# Review of a minibinder against fibroblast growth factor

The starting design was a 71-residue, three-helix minibinder modelled against a mammalian fibroblast growth factor. All structures and binding changes here were computed from predicted interfaces, and none was measured.

Target sequence: MLVYPAVINRTMGTIALACNDMTPEQMATNVNCSSPERHTRSYDYMEGGDIRVRRLFCRTQWYLRIDKRGKVKGTQEMKNSYNIMEIRTVAVGIVAIKGVESEYYLAMNKEGKLYAKKECNEDCNFKELILENHYNTYASAKWTHSGGEMFVALNQKGVPVRGKKTKKEQKTAHFLPMAIT

Starting binder: DLIEEFKEDIRNIFKSIKSLDDASRRAKNHLEALLLNPSIPPSLKAKVKAAYDEVVKEMKDYKALKELANQ

The predicted pose of the binder on its target:
Amino acid sequence: MLVYPAVINRTMGTIALACNDMTPEQMATNVNCSSPERHTRSYDYMEGGDIRVRRLFCRTQWYLRIDKRGKVKGTQEMKNSYNIMEIRTVAVGIVAIKGVESEYYLAMNKEGKLYAKKECNEDCNFKELILENHYNTYASAKWTHSGGEMFVALNQKGVPVRGKKTKKEQKTAHFLPMAIT
Amino acid sequence: DLIEEFKEDIRNIFKSIKSLDDASRRAKNHLEALLLNPSIPPSLKAKVKAAYDEVVKEMKDYKALKELANQ
């Protein structure tokens, strides 16, 4: 069996060429342009906030998943219905994340443990930030630790990372929301 | 920037993942996530799409060779 790394290196070179044309001004201008999903605003908690349906892909190559038992973990199975999240704006810059199939809300407690709940409370509120590199972070809106924010994160094995061991700049806390096709 | 971060992520995948099949699948999934992210500008998405299509083609060629070698 022969597959060589040169195929992958050529693909990386193609990506490098594709991104050379993007400038900071283009990114800043595009940030001010509303996406269709973010253009509709409602500040009614849980009822009328901006609603997006996404898979959340961690930079560690794991899809965020909430199963029917309420277990939060990563999976590599892209076409898993437990990966489909409803992301609802509940206040400016604050979202709630609900597994559509499981009907559980993603939550983080005071100790920074990721878990899931059927009924939303303040543990389900996350600050959503779009980073300059287009990844999103999700920090507990309620809880911090040692002067720092606590982030939703999946490690290299797809296991949730405790919030007090997370930092904004770590790959484990970086997610790409994917539109559902 | 995004390109250098992506290159670093891919290098790390191939350092830590011993199966070329697994590493290629992760790279494909990562490109798909970039492609389907609504905040990425359309001009960048076109370039990501081209790279995605190339990765898919190389994976098909690899799979065909792997199956031939197993006969």

The binder's second helix lay across a hydrophobic patch formed by the target's Phe57, Leu176 and Met178, and its His30 hydrogen-bonded to the target's Gln61 and Tyr135. The first helix presented acidic side chains to the target's Arg59, the loop after the second helix rested on the target's His134, and the third helix met the target's N-terminal segment.

Each variant carried one edit to the binder and was compared with the reference, the best design up to that point.

## Ala33 to Asn

Ala33, in the second helix, sat against the target's Phe57, Leu176 and Met178. The edit was predicted to impair binding severely. The variant could not be placed reliably, perhaps because a larger, polar amide fitted poorly in a hydrophobic spot suited to a methyl group.

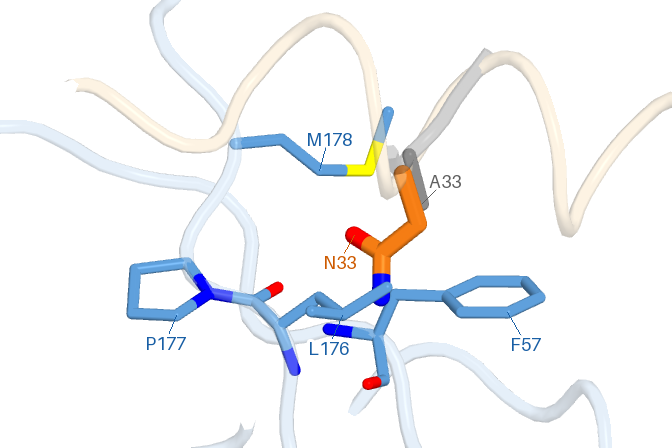
Ala33 to Asn, overlaid on the earlier pose near the target's Phe57, Leu176 and Met178, with the old side chain gray, the new one orange and target residues blue. Only one of the repeated predictions is pictured each time, with dashes for its possible hydrogen bonds; some don't hold up in repeat predictions, and the text doesn't count them.

## Arg26 to Asp

Arg26, also in the second helix, grazed the target's Thr60 and Gln61. All told, the Asp variant was predicted to bind far more weakly. Its placement was uncertain, and a short acid may have been unable to reach the polar surface available to arginine.

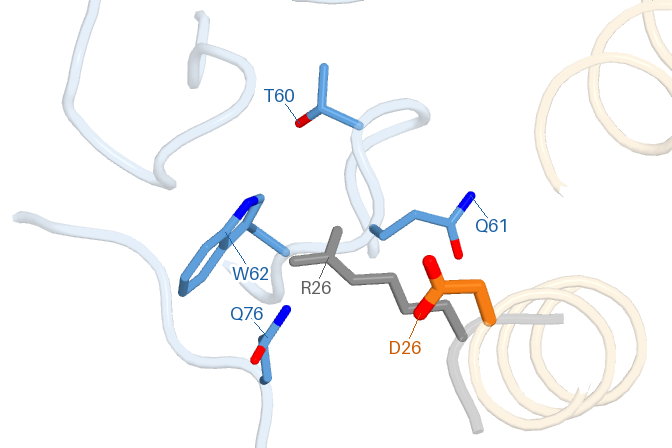
Arg26 to Asp, with the target's Thr60, Gln61, Trp62 and Gln76.

## Asp9 to Met

Asp9, in the first helix, lay against the target's Arg59 and formed a salt bridge with it. Benchmarked against the reference, the Met variant ranked far lower for predicted binding. No dependable pose emerged. Methionine cannot pair with a positive charge, so the edit probably removed an electrostatic anchor.

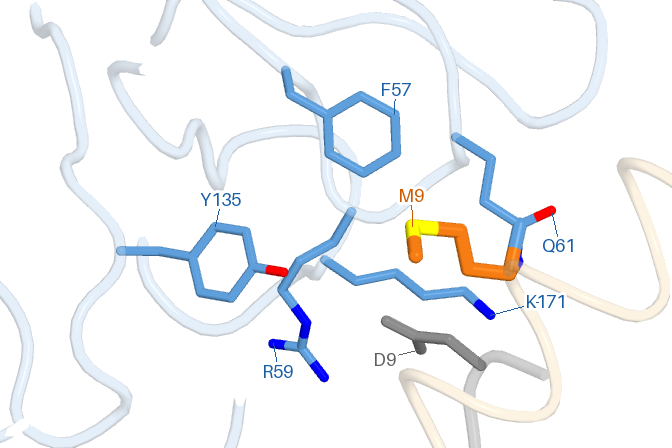
Asp9 to Met, with the target's Phe57, Arg59, Gln61, Tyr135 and Lys171.

## Lys66 to Arg

Lys66, late in the third helix, touched the target's Met1. Against the reference, the Arg variant lost heavily on predicted affinity and had no settled position. The edit preserved the charge, and that peripheral contact did not explain so large a drop.

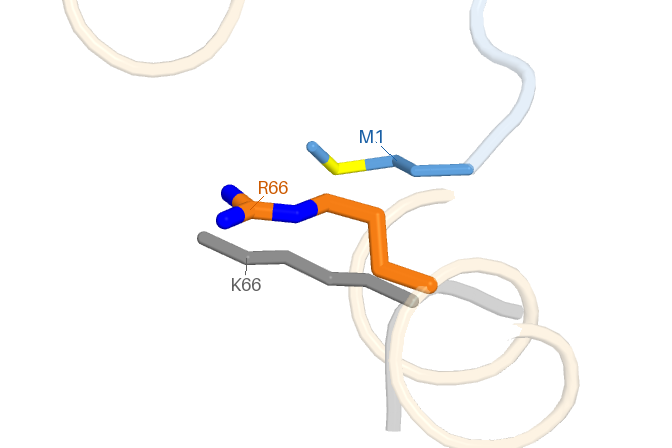
Lys66 to Arg, overlaid on the earlier pose beside the target's Met1.

## Leu44 to Asp

Leu44, early in the third helix, made only glancing contact with the target's Ala18 and Met22. Carrying Asp there, the binder was greatly impaired in predicted binding, and its pose was unresolved. Aspartate is charged and a poor helix former, so it may have disturbed the binder's own fold.

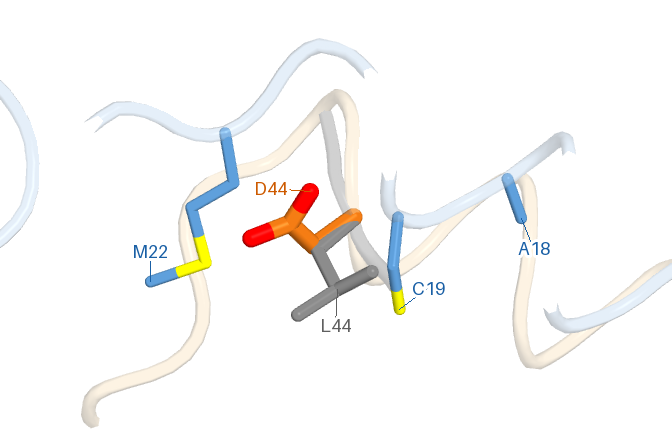
Leu44 to Asp, overlaid on the earlier pose near the target's Ala18, Cys19 and Met22.

## Asp22 to Trp

Asp22, near the start of the second helix, had no consistent partner on the target. Tryptophan here sharply reduced predicted binding and left the variant without a trustworthy pose. The contacts offered no explanation, although a bulky ring could have crowded the edge of the interface.

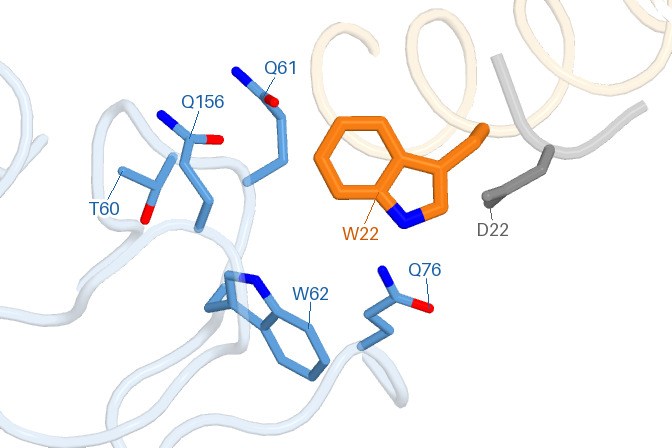
Asp22 to Trp, overlaid on the earlier pose near the target's Thr60, Gln61, Trp62, Gln76 and Gln156.

## Asn29 to Tyr

Asn29, in the second helix, brushed the target's Phe57 and Tyr63. Overall, the Tyr variant was expected to bind much more weakly. It could not be positioned with confidence. Despite the aromatic neighbours, there may have been too little room for another ring.

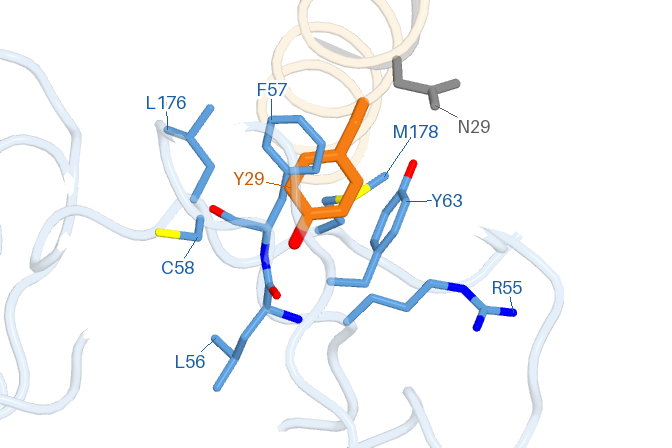
Asn29 to Tyr, overlaid on the earlier pose among target residues including Phe57, Tyr63, Leu176 and Met178.

## Arg25 to His

Arg25, in the second helix, made no lasting contact with the target. Compared with the reference, the His variant ranked much lower for predicted binding, with no reliable placement. The edit shortened the side chain and largely removed its charge, but no lost contact accounted for the result.

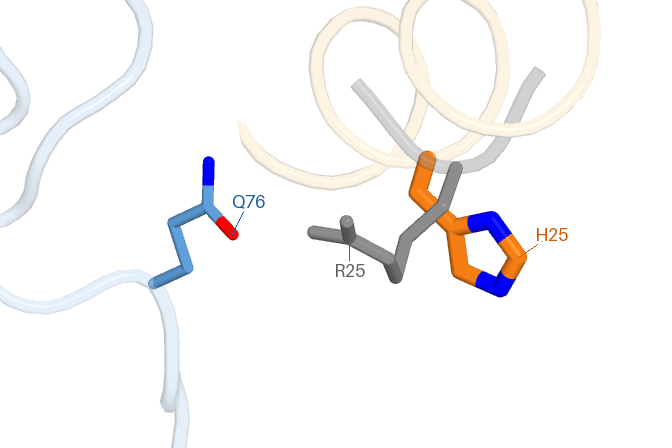
Arg25 to His, overlaid on the earlier pose near the target's Gln76.

## Glu5 to Lys

Glu5, in the first helix, formed a salt bridge with the target's Arg59. The Lys variant lost to the reference by a wide margin on predicted affinity. Its pose was undetermined, plausibly because reversing the charge turned attraction to Arg59 into repulsion.

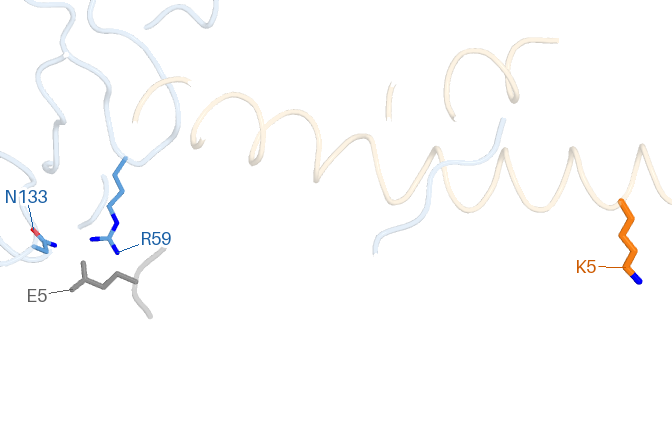
Glu5 to Lys, overlaid on the earlier pose near the target's Arg59 and Asn133.

## Val55 to Thr

Val55, in the third helix, lightly touched the target's Thr11. With Thr in its place, the binder was greatly improved in predicted binding, and this variant became the reference.

Thr55 itself had no persistent target partner, but hydrogen bonds appeared elsewhere. The binder's Asp9 bonded to the target's Tyr135, while its Arg26 and Asn37 bonded to the backbones of the target's Thr60 and His134, respectively. The benefit therefore seemed indirect. Exchanging a methyl group for a hydroxyl may have changed how the helices settled, though the contacts did not show how.

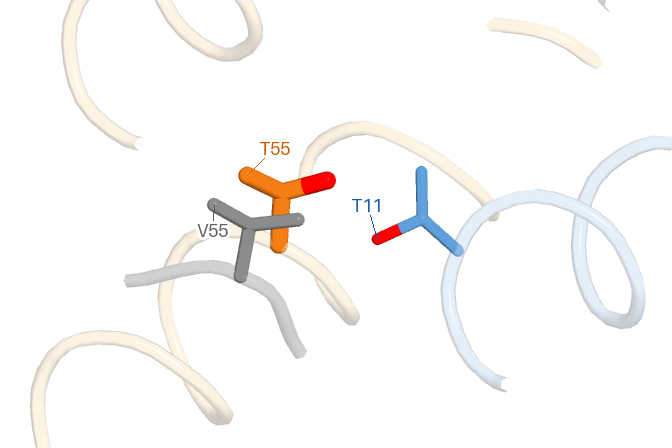
Val55 to Thr, with the target's Thr11.

## Lys15 to Arg

Lys15, in the first helix, had no regular contact with the target. The edit left predicted binding about where it was, so the reference kept Lys15 along with Thr55. Arginine found no partner either, as might be expected of a like-charged exchange away from the interface.

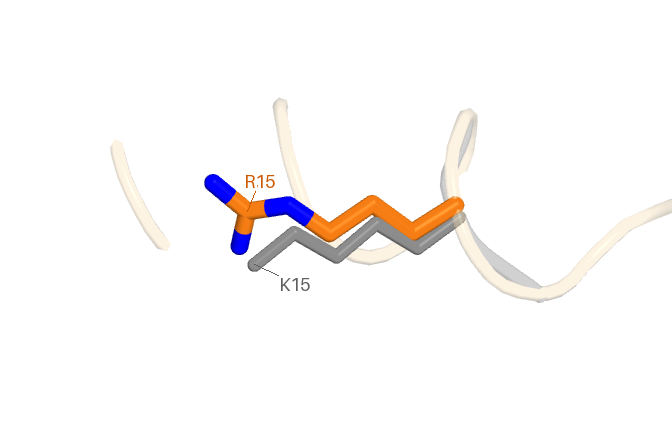
Lys15 to Arg, with no target residue close enough to be drawn.

## Ser39 to Tyr

Ser39, in the loop after the second helix, hydrogen-bonded to the target's His134 through both backbone and side chain. Taken as a whole, the Tyr variant was predicted to bind far more weakly.

The pose shifted, and Tyr39 lay against the target's Ser34. The binder's Asn37 traded its backbone partner on the target from His134 to Pro177, its Ile40 left His134, and its Glu5 stopped resting on the target's Asn133. The ring was probably too large for serine's close polar fit.

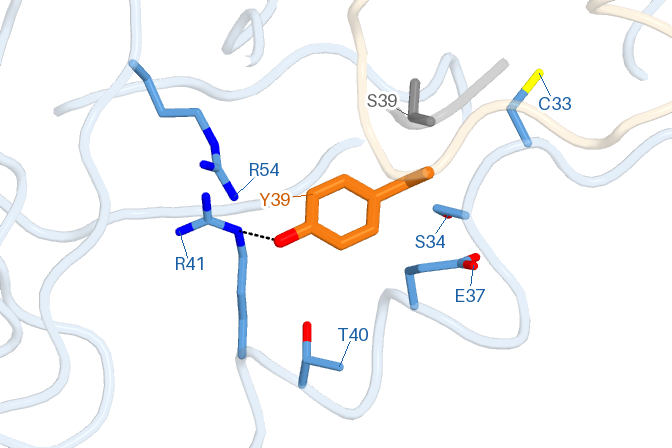
Ser39 to Tyr, with the old binder overlaid on the new pose near target residues including Cys33, Ser34, Glu37 and Arg54.

## Ile13 to Tyr

Ile13, in the first helix, rested against the target's Gln61. Set beside the reference, the Tyr variant ranked far lower for predicted binding.

The binder moved, bringing Tyr13 against the target's Tyr4 and Ile8. The binder's Pro38 and Pro41 picked up contacts with the target's Arg54 and His134, but its His30 left the target's Phe57, and the Asp9–Tyr135 and Arg26–Thr60 hydrogen bonds disappeared. The added bulk likely prevented the original seating.

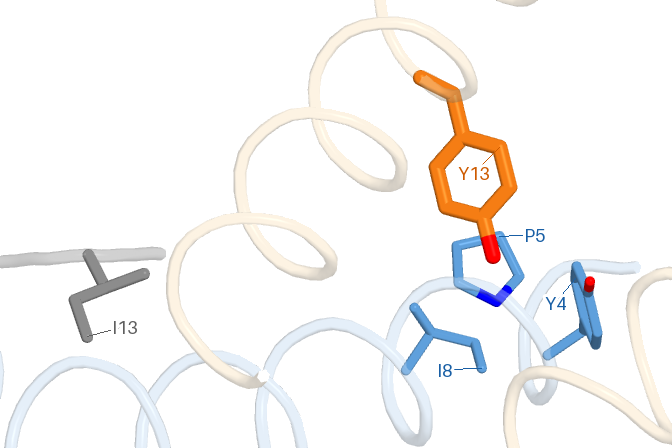
Ile13 to Tyr, with the old binder overlaid on the new pose near the target's Tyr4, Pro5 and Ile8.

## Leu36 to Glu

Leu36, at the end of the second helix, touched the target's Met178 and Thr181 and made a backbone-to-backbone hydrogen bond with its Ala179. Against the reference, the Glu variant won on predicted affinity. It became the new reference, carrying Thr55 and Glu36.

Glu36 kept the Met178 contact and the backbone bond but gave up Thr181. The binder's Leu2 and Glu5 no longer packed against the target's Asn133, and the Asp9–Tyr135 hydrogen bond was lost, so the contacts did not explain the gain. Possibly glutamate's methylene groups covered Met178 adequately while its charged tip suited an exposed rim better than leucine did.

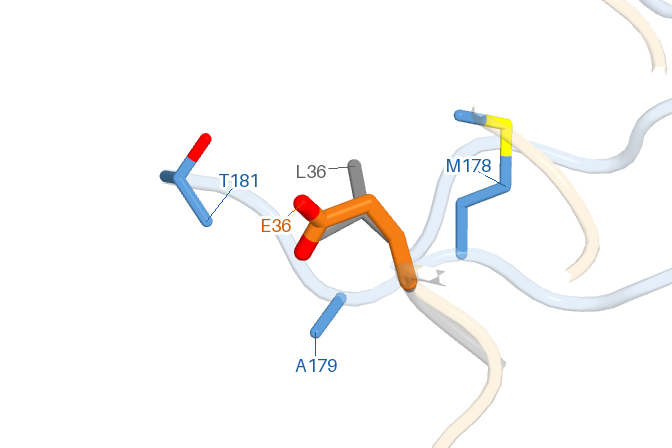
Leu36 to Glu, with the target's Met178, Ala179 and Thr181.

## Glu5 to Gln

In this reference, Glu5 formed a salt bridge with the target's Arg59 and a hydrogen bond with its Asn133. Carrying Gln, the binder was severely impaired in predicted binding.

The pose shifted, and Gln5 merely rested on Asn133. The binder's Asn29 came away from the target's Phe57 and Tyr63, and its His30 lost the hydrogen bond to the target's Gln61. Glutamine is nearly glutamate's shape, so this result and the earlier one with lysine both pointed to a need for negative charge.

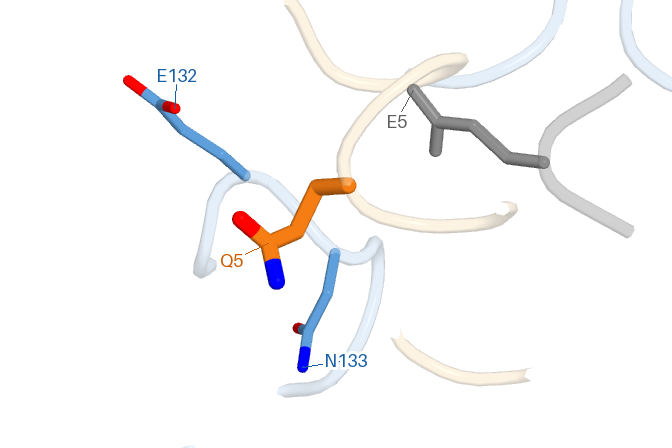
Glu5 to Gln, with the old binder overlaid on the new pose near the target's Glu132 and Asn133.

## Ile40 to Pro

Ile40, in the loop, lay against the target's His134. The edit was predicted to weaken binding greatly and was not kept.

Pro40 still touched His134, but the binder's Ser39 lost its backbone hydrogen bond to that residue, and its Asn29 left the target's Tyr63. Proline restricts the backbone, and probably forced the loop out of its bonding geometry.

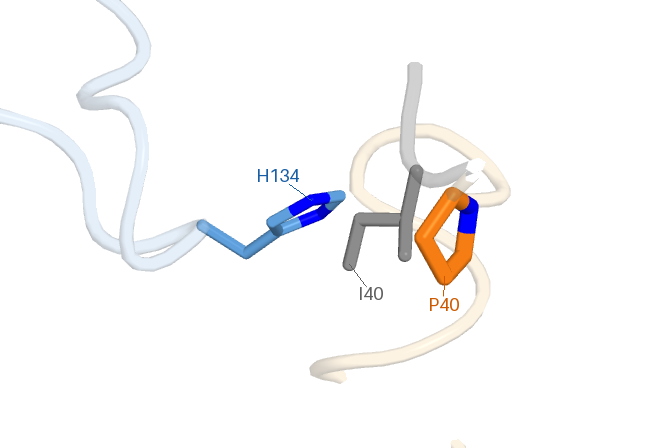
Ile40 to Pro, with the old binder overlaid on the new pose beside the target's His134.

## The final design and what the target wants

The best design combined Val55 to Thr with Leu36 to Glu. It ranked far above the start for predicted binding and had a confidently modelled interface.

Final binder: DLIEEFKEDIRNIFKSIKSLDDASRRAKNHLEALLENPSIPPSLKAKVKAAYDETVKEMKDYKALKELANQ

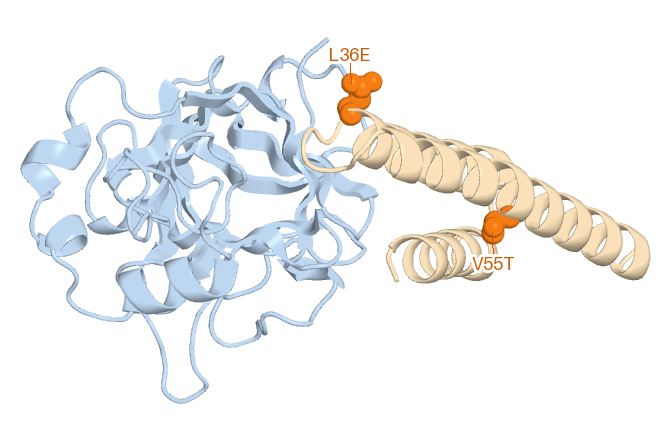
The whole final complex, with the target pale blue, the binder pale orange and the side chains that differ from the start as orange spheres.

The first two helices and the loop carried this interface, and the third helix's initial contacts with the target's N-terminal segment were no longer part of it.

The predictions favored acids at binder positions 5 and 9, both paired with the target's Arg59 and Asp9 also with its Lys171. Over the target's Phe57, Leu176 and Met178, they favored a small nonpolar residue at position 33. The neighbouring Leu34 covered Leu176 and His30 bonded to the target's Gln61 and Tyr135, though neither was edited. Ile13 and the long Arg26 suited the surface around Gln61, and the modest Asn29 suited Phe57 and Tyr63.

At the rim, glutamate was preferred to leucine at position 36, and the binder's Glu36 and Asn37 bonded to the backbone of the target's Ala179 and Pro177. The target's His134 was best met by a small hydrogen-bonding residue at 39 and isoleucine at 40. Threonine at 55 was favored despite lying off the interface.

Even edits at non-contacting positions unsettled the starting design, so its pose may have been fragile, and losses against it say less about individual side chains. With that caution, the predictions argued against removing the acids at 5 and 9, shortening Arg26 to an acid, placing a larger polar group at 33, adding aromatic bulk at 13, 29 or 39, and putting proline at 40.